A tyrosine on a helix of the target, the DUF982 domain-containing protein from Phyllobacterium myrsinacearum, meets all three heavy-chain CDR loops of the starting antibody Fv. Around it lie methionines, leucines and charged side chains.

Target sequence: MVVLMMECQYNMVTRGLGCFWASHIMRKLTFESVTVETRQIGTYRSIASVKEAAEFLSDDWPARHGPSYLAAQQICLDALNGERTVGEARKAFIAAAKTVDIFVQDRR

Starting Fv: VH: EVKLVESGEGLVKPGGSLKLSCAASGFLFKAFAMSWVRQTPEKRLDWVAYINPSGSQTYYADTVKGRFTISRDNARNTLYLQMSSLKSEDTAMYYCTRIAFLTHPNLLRVWGTGTTVTVSS VL: DIVMTQSQKFMSTSVGDRVSVTCKASQNINNELAWYQQKSGQSPKVVIYSASTRSSGVPDRFTGSGSGTDFTLTISNVQSEDLAEYFCHQNDSFPFTFGGGTKLEIK

Folding the sequences together gives this model.
């Protein structure tokens, strides 16, 4: 099941019908939002799911790719595969964001 | 930073074989689907092959099916393209590409620097 | 296979001008269209995806529009660094095909 979710997403030829389980599981991976700075000075993004965190790490990360970045990618992947919790992924994302000084203080 | 560096360039005769490699760094390689794309001397871009994150599923352009094999070694962060029965129309610059994570399947987000394959008699 | 047609092979323009590069799909691809920029001696780089979404770091003067079969990349206030070849690419249906390219020249 774990690798199947990732492979279903990547192996769908747009509008595929065989990925019900991947879609259902991803909807359950939301978390209390995390605000981060983007590449553009004075702009911010709100990240509220493991999927959004993984995408930001992959496509929009404005800083170096150090050990905390790689750990965050791994933990987000593990959470998407059901091997780690949503909370672990959120914590790892925040830790990575703090190491490169893009984390905006959590309002909780 | 994210890097993809191809190697294995060569000049081969028709019918020959060549293996291309792509060394990946700066990201969790095993989380991403990968593709090979080639650019002909006329600058036409042709998708060649696709491999999913685990390596369990592969897809090929009709023009290379049965002659090319895409593979990956996730422990070594390396993508491969084994080419055989090469034809002159396979002459191109070959790019290793990383597909976007999750939300944009088949978007070629990251490209390598390219490696040249020349097939001539 | 879906054929992607860029009818203009070459376009010549001046700094400060507005240019539009067109791309036509042989069938409906909804918004599954990306634009790639390739400067001389470099690898292609995605500038627009999902027809109208700008990739990170791409200037606002690049805009994408269209859906279905007819798509346009518009570059306003053209700069000398925009000298490149532009390719459209559909990612709606396998095999994912490229347009033939449009070379933008700055005079």
């Amino acid at each position: 099941m774990v690798v199947l979710m990732m492979e279903c997403q990547y192996n769908m030829v747009t509008r595929g019908l065989g990925c019900f389980w991947a879609s259902h599981i991803m909807r359950k991976l939301t978390f209390e939002s995390v605000t981060v700075e983007t590449r553009q000075i004075g702009t911010y993004r709100s990240i509220a799911s493991v999927k959004e965190a993984a995408e930001f790490l992959s496509d929009d990360w404005p800083a170096r790719h150090g050990p905390s970045y790689l750990a965050a990618q791994q933990i987000c992947l593990d959470a998407l595969n059901g091997e780690r919790t949503v909370g672990e992924a959120r914590k790892a994302f925040i830790a990575a964001a703090k190491t490169v000084d893009i984390f905006v203080q959590d309002r909780r | 930073e994210v890097k993809l560096v191809e190697s294995g360039e060569g000049l081969v005769k028709p019918g020959g074989s060549l293996k291309l490699s792509c060394a990946a760094s700066g990201f969790l390689f095993k989380a991403f689907a990968m593709s090979w794309v080639r650019q002909t001397p006329e600058k036409r871009l042709d998708w060649v092959a696709y491999i999913n994150p685990s390596g369990s599923q592969t897809y090929y352009a009709d023009t290379v099916k049965g002659r090319f094999t895409i593979s990956r070694d996730n422990a070594r962060n390396t993508l491969y393209l084994q080419m055989s029965s090469l034809k002159s129309e396979d002459t191109a610059m070959y790019y290793c590409t990383r597909i976007a994570f999750l939300t944009h399947p088949n978007l070629l987000r990251v490209w390598g620097t390219g490696t040249t394959v020349t097939v001539s008699s | 296979d879906i054929v992607m047609t860029q009818s203009q092979k070459f376009m010549s323009t001046s700094v400060g001008d507005r240019v539009s590069v067109t791309c036509k799909a042989s069938q409906n691809i909804n918004n599954e269209l990306a634009w790639y920029q390739q400067k001389s001696g470099q690898s292609p780089k995605v500038v627009i995806y999902s027809a109208s979404t700008r990739s990170s770091g791409v200037p606002d003067r690049f805009t994408g529009s269209g859906s279905g079969t007819d798509f346009t990349l518009t570059i306003s206030n053209v700069q000398s660094e925009d000298l490149a070849e532009y390719f459209c690419h559909q990612n709606d249906s396998f095999p994912f095909t490229f347009g033939g390219g449009t070379k933008l020249e700055i005079k």

Binder residues are marked HC (heavy chain) or LC (light chain), and unmarked residues belong to the target. Numbering is sequential along each chain. Every structure and change in binding described here is computed, not measured.

The tyrosine is Y10. Nearby, CDR-H2 hydrogen-bonds to E7, while CDR-H3 reaches from M6 to D59. Each variant is built on the baseline, the best design so far, and compared with it.

## Variant 1: HC 33, HC 50 and LC 56

When HC A33->P, HC Y50->F and LC S56->R are introduced, the complex is predicted to be weaker. In the baseline, HC A33 and HC Y50 rest against Y10, HC Y50 also hydrogen-bonds to its backbone, and LC S56 bonds to R39 and D60. The variant has no reliable placement. Losing the tyrosine hydroxyl or bringing arginine near R39 could hurt, but the effects cannot be separated.

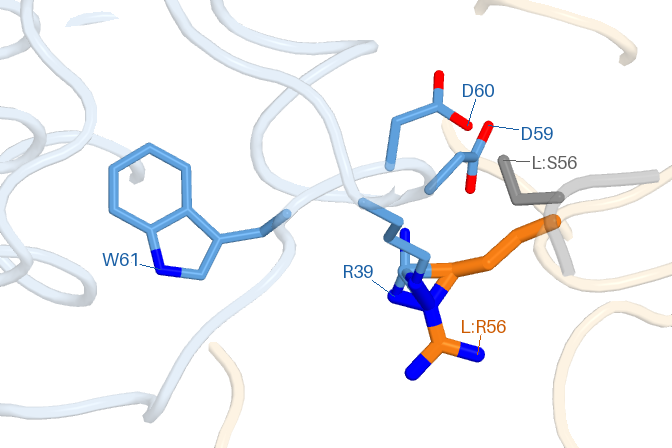
LC S56->R near R39, D59 and D60, with the old side chain gray, the new one orange and target residues blue. Only one of the repeated predictions is pictured each time, with dashes for its possible hydrogen bonds; the discussion ignores those that don't recur across predictions.

## Variant 2: HC 99

HC I99->H is predicted to outperform the baseline and is carried forward. The isoleucine in CDR-H3 lies against Y10, whereas histidine makes no lasting target contact. Elsewhere, HC T103 gains a hydrogen bond to K51 and LC S56 loses its bond to D60. The benefit may be indirect, through the shape of the loop.

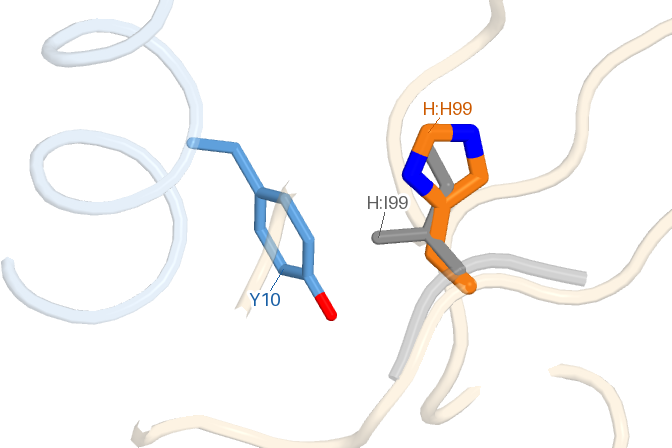
HC I99->H beside Y10.

## Variant 3: HC 30, 102 and 106

HC K30->S, HC L102->I and HC N106->I together likely make a poorer binder in the model. Serine gives up the lysine's faint contact with Q74 and L77. HC 102 moves from M26 to M6, and HC 106 goes from grazing V13 to packing against it. These contacts single out no cause, and the mutations are dropped.

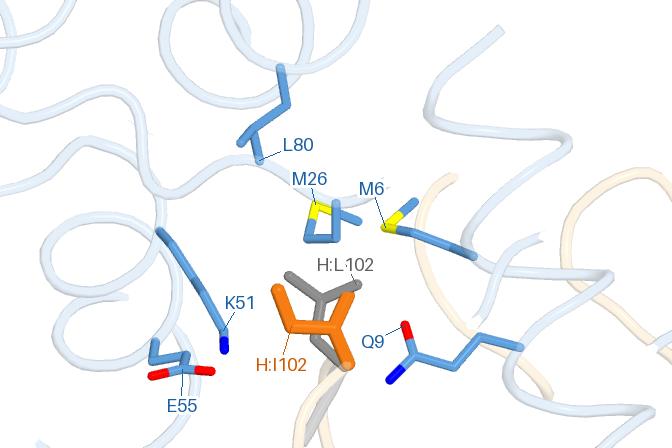
HC L102->I among M6, Q9, M26, K51, E55 and L80.

## Variant 4: HC 101

Variant HC F101->I behaves as an improved binder in the prediction and becomes the baseline. Phenylalanine contacts A54 and L80, while isoleucine sits against S58. HC R98 gains a hydrogen bond to S58 and HC F32 reaches Q73, although HC L28 leaves L77. A smaller, branched side chain may let the neighbouring residues settle closer.

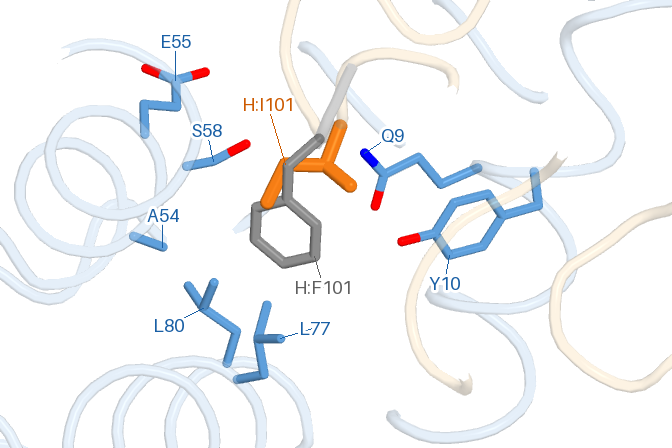
HC F101->I near A54, S58 and L80.

## Variant 5: HC 33

With HC A33->G, predicted binding is about the same. In this baseline the CDR-H1 alanine has no stable target contact. Glycine forms a backbone hydrogen bond to N11, and the antibody shifts, bringing HC Y50 against M12, HC P53 against N11 and HC E1 against H65. New contacts need not bring a net gain, and alanine stays.

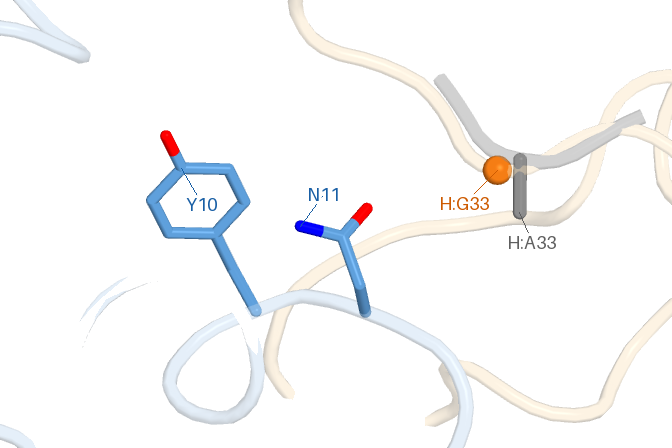
HC A33->G beside Y10 and N11.

## Variant 6: HC 57, 100 and 106

The set HC Q57->E, HC A100->G and HC N106->M ranks above the baseline in predicted binding, and all three are kept. In CDR-H2, glutamate trades the glutamine's hydrogen bond to N11 for one to T14 and a salt bridge with positively charged R15. In CDR-H3, glycine makes a backbone hydrogen bond to Y10, where alanine had no steady contact. The long, flexible methionine covers Y10, V13 and T14, where asparagine reached only V13.

HC A33 now packs against Y10 and bonds to it through the backbone, and HC Y50 meets T14. Each change makes chemical sense, but the credit belongs to the set.

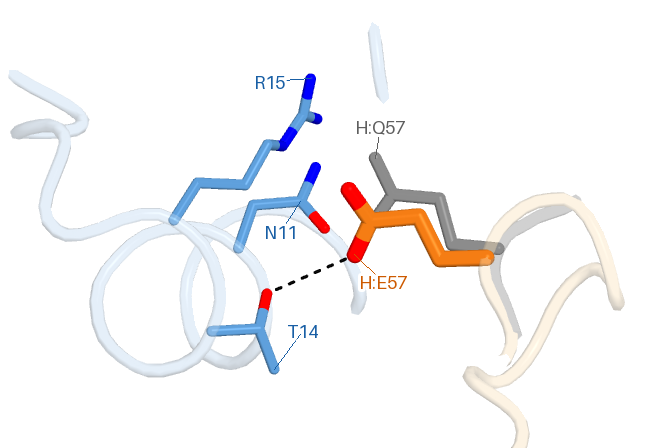
HC Q57->E near N11, T14 and R15.

## Variant 7: HC 101

HC I101->F, which restores the starting residue, is expected to bind more poorly. The ring keeps the isoleucine's contacts with A54 and S58 but loses M6. HC L102 gives up its backbone hydrogen bond to Q9 and its contact with L80, and HC F32 leaves Q73, though HC L28 regains L77. Isoleucine is thus favored in two backgrounds, perhaps because the ring displaces its neighbours.

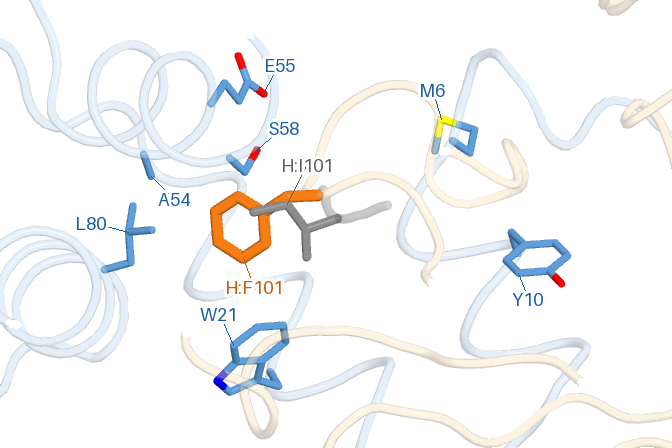
HC I101->F near M6, A54, S58 and L80.

## Variant 8: HC 27, 54 and 98

The variant carrying HC F27->M, HC S54->W and HC R98->Y is computed to be a severely compromised binder. In the baseline, HC F27 only brushes L70 and Q73, but HC S54 hydrogen-bonds to E7 and HC R98 to S58. The model cannot place the variant with confidence. Replacing these polar side chains with bulky rings is a plausible cause, though no mutation is isolated here.

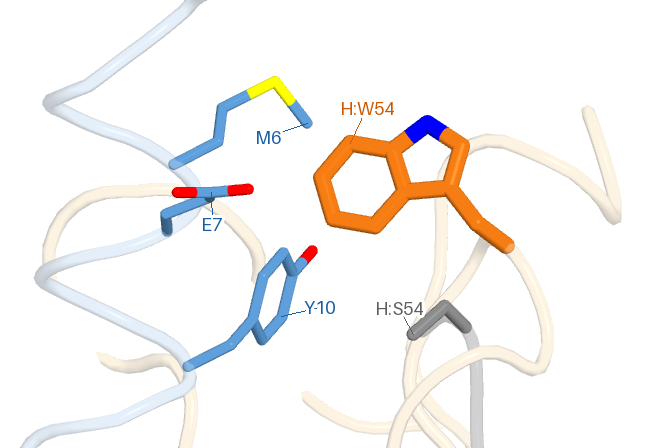
HC S54->W near M6, E7 and Y10.

## Variant 9: LC 94

When LC F94->Y is introduced, predicted binding is essentially unchanged. This CDR-L3 ring moves from T14 to M12, as does HC Y50, which also bonds to the Y10 backbone. HC Y59 reaches M12 too. Meanwhile, hydrogen bonds from HC A33 to Y10 and HC S54 to E7 disappear. Gains and losses seem to cancel, and phenylalanine stays.

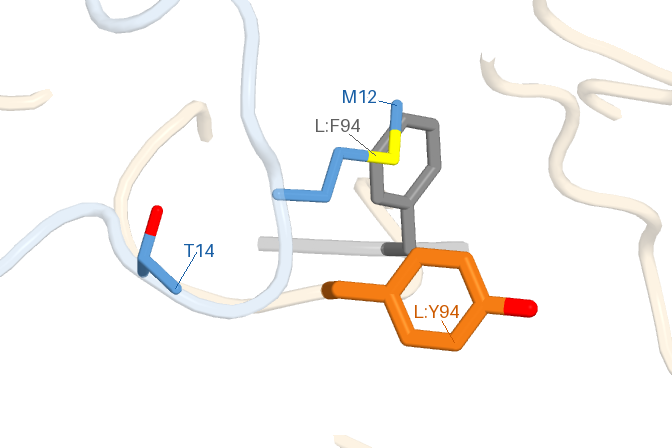
LC F94->Y beside M12 and T14.

## Variant 10: HC 33, 98 and 109

The set HC A33->R, HC R98->V and HC R109->Q falls far below the baseline in predicted binding. No dependable arrangement of the complex emerges. Valine cannot make the side-chain hydrogen bonds of HC R98 to S58, and neutral glutamine cannot replace the HC R109 salt bridge with D59. A long arginine also takes alanine's place against Y10. Any of these could contribute.

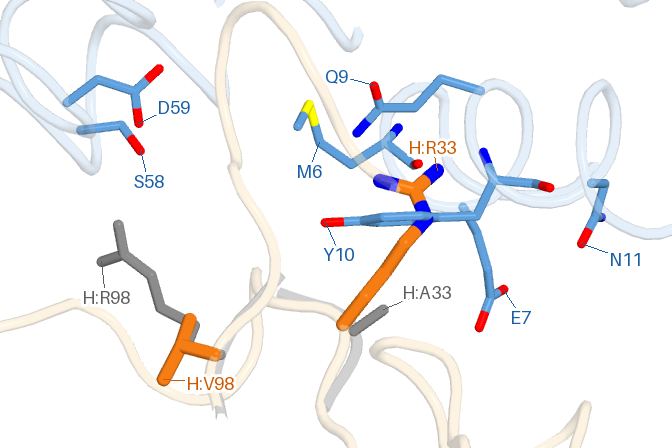
HC A33->R and HC R98->V laid onto the earlier design's pose, near Y10, N11, S58 and D59.

## Variant 11: HC 33

HC A33->Y likely gives a poorer binder than the baseline, according to the model. Alanine's packing and backbone hydrogen bond with Y10 vanish, and tyrosine finds no lasting partner. HC P53 also loses Y10, while HC Y50 and HC E57 lose contacts with T14. Since glycine was tolerated earlier, this position probably needs to stay small.

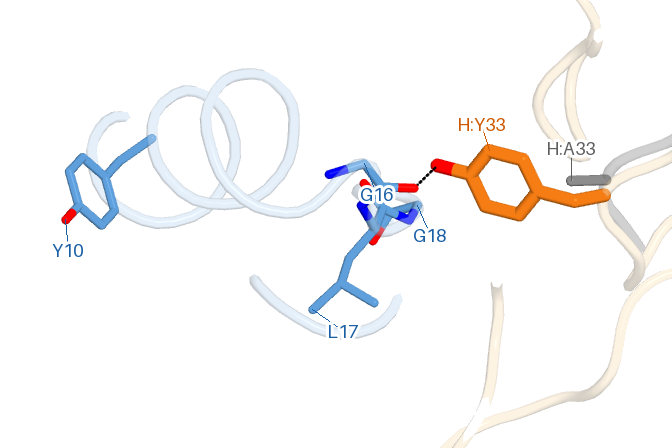
HC A33->Y near Y10, G16, L17 and G18.

## Variant 12: HC 98

Variant HC R98->E is modelled as a badly compromised binder. Arginine hydrogen-bonds to the backbone and side chain of S58, but glutamate holds no target contact. The antibody shifts, moving HC I101 onto D59 and HC L102 onto S58 and breaking contacts with Q73 and T14. Glutamate cannot donate those hydrogen bonds, and D59 may repel it. All three replacements tried here lack arginine's charged donor group, though only this one is tested alone.

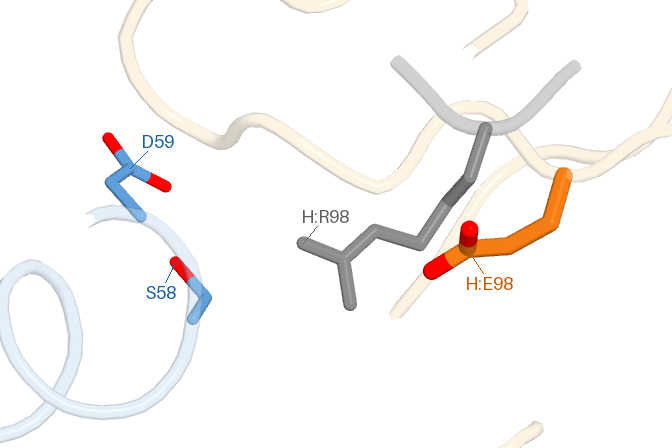
HC R98->E beside S58 and D59.

## Variant 13: HC 101

With HC I101->V, the modelled complex is much weaker. Isoleucine spans M6, A54 and S58, whereas valine, one carbon smaller, touches E55 instead. The binding position shifts, and contacts with Q73, Y10 and T14 are lost. The fit appears to be narrow, with valine too short to fill the space and phenylalanine too bulky to sit as well.

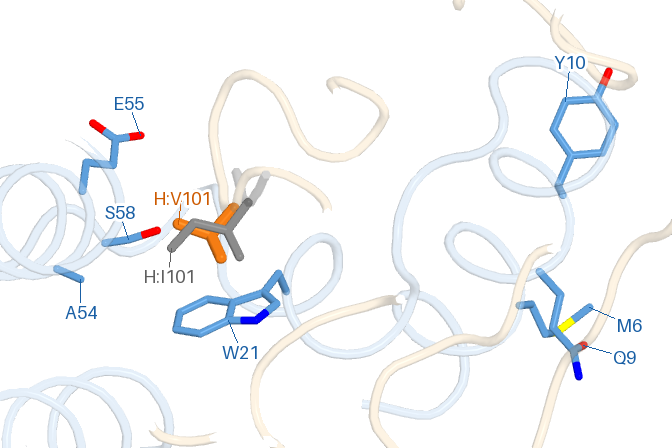
HC I101->V near M6, A54, E55 and S58.

## Variant 14: HC 100

HC G100->F is predicted to underperform the baseline by a wide margin. Glycine bonds to Y10 through its backbone, and with phenylalanine the model finds no convincing way to dock the antibody. The loop may need to approach too closely, or bend too sharply, to carry a large ring. Alanine, also small, served in earlier baselines.

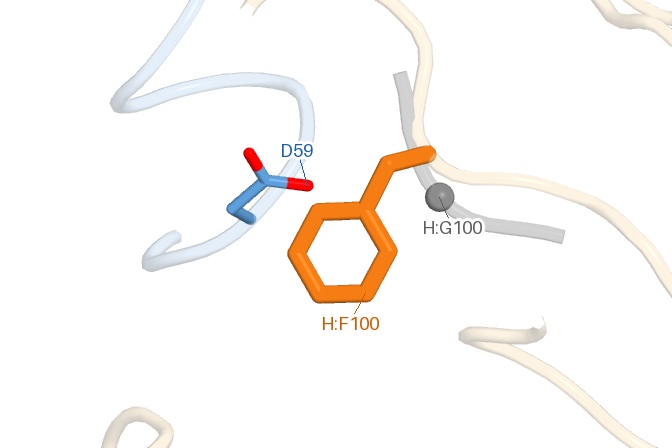
HC G100->F with D59.

## Variant 15: HC 54

HC S54->F is expected to make a poorer binder. Serine nestles against E7 and hydrogen-bonds to it through both backbone and side chain. Phenylalanine keeps no steady contact, and as the antibody shifts, HC A33 leaves Y10 and HC Y50 leaves T14. Together with the earlier variant carrying tryptophan here, this suggests that E7 suits a small polar partner.

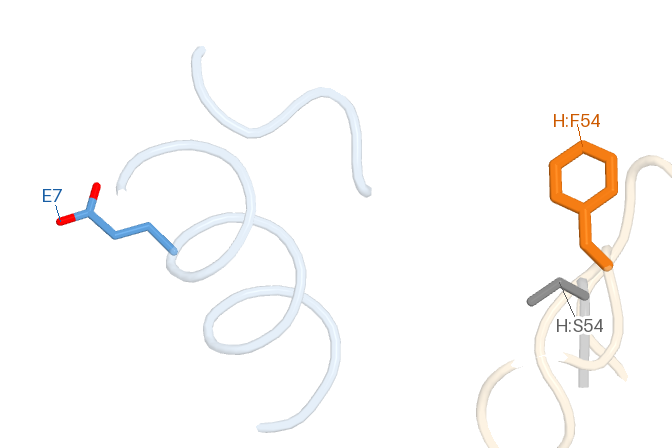
HC S54->F beside E7.

## Variant 16: HC 103

Variant HC T103->W behaves as a severely compromised binder in the prediction. Threonine hydrogen-bonds to K51 and E55, and its backbone also bonds to E55. Tryptophan keeps a bond to E55 but only leans against K51. HC F32 loses S58, while HC Y59 gains a bond to the T14 backbone and HC P105 meets Q9. A compact hydroxyl probably suits this charged pair better, though the contacts do not fully explain so large a drop.

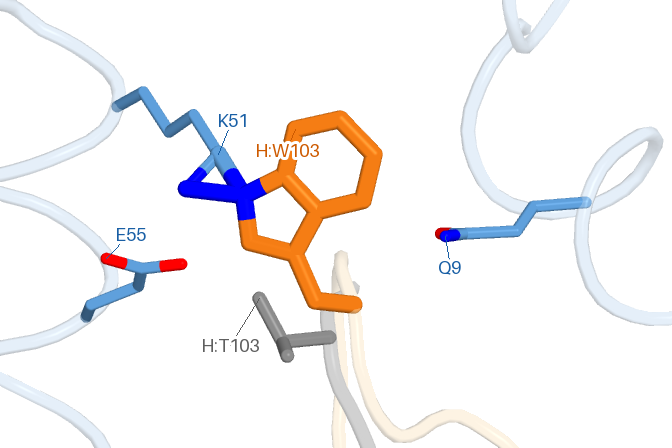
HC T103->W near Q9, K51 and E55.

## The resulting design

The best design is variant 6, which carries HC Q57->E, HC I99->H, HC A100->G, HC F101->I and HC N106->M. It is predicted to bind far better than the starting Fv, with a confidently modelled interface.

Final Fv: VH: EVKLVESGEGLVKPGGSLKLSCAASGFLFKAFAMSWVRQTPEKRLDWVAYINPSGSETYYADTVKGRFTISRDNARNTLYLQMSSLKSEDTAMYYCTRHGILTHPMLLRVWGTGTTVTVSS VL: DIVMTQSQKFMSTSVGDRVSVTCKASQNINNELAWYQQKSGQSPKVVIYSASTRSSGVPDRFTGSGSGTDFTLTISNVQSEDLAEYFCHQNDSFPFTFGGGTKLEIK

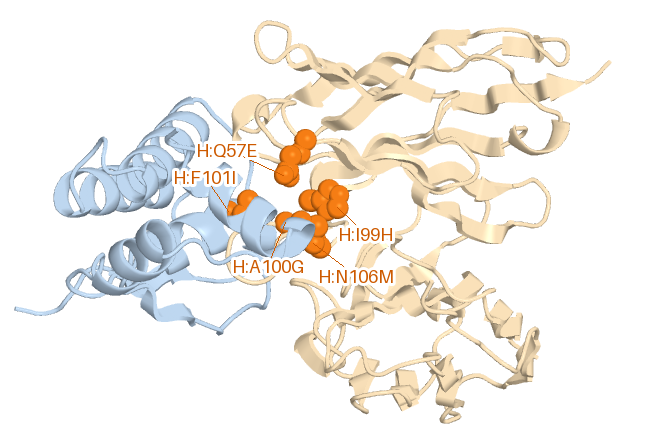
The whole final complex, with the target pale blue, the binder pale orange and the side chains that differ from the start as orange spheres.

## What this target wants

Around Y10, the predictions favor small residues at HC 33 and HC 100, whose backbones can hydrogen-bond to it. They favor isoleucine at HC 101, against M6, A54 and S58, and histidine over isoleucine at HC 99, apparently for indirect reasons. Methionine at HC 106, across Y10, V13 and T14, and glutamate at HC 57, facing R15, are supported only as a set with HC G100.

At the polar positions, the predictions favor keeping HC S54 for E7, HC T103 for K51 and E55, and HC R98 for S58. HC R109 pairs with D59, though it is never tested alone. They disfavor aromatic rings at HC 33, 54, 100, 101 and 103, a shorter side chain at HC 101, and a negative charge at HC 98.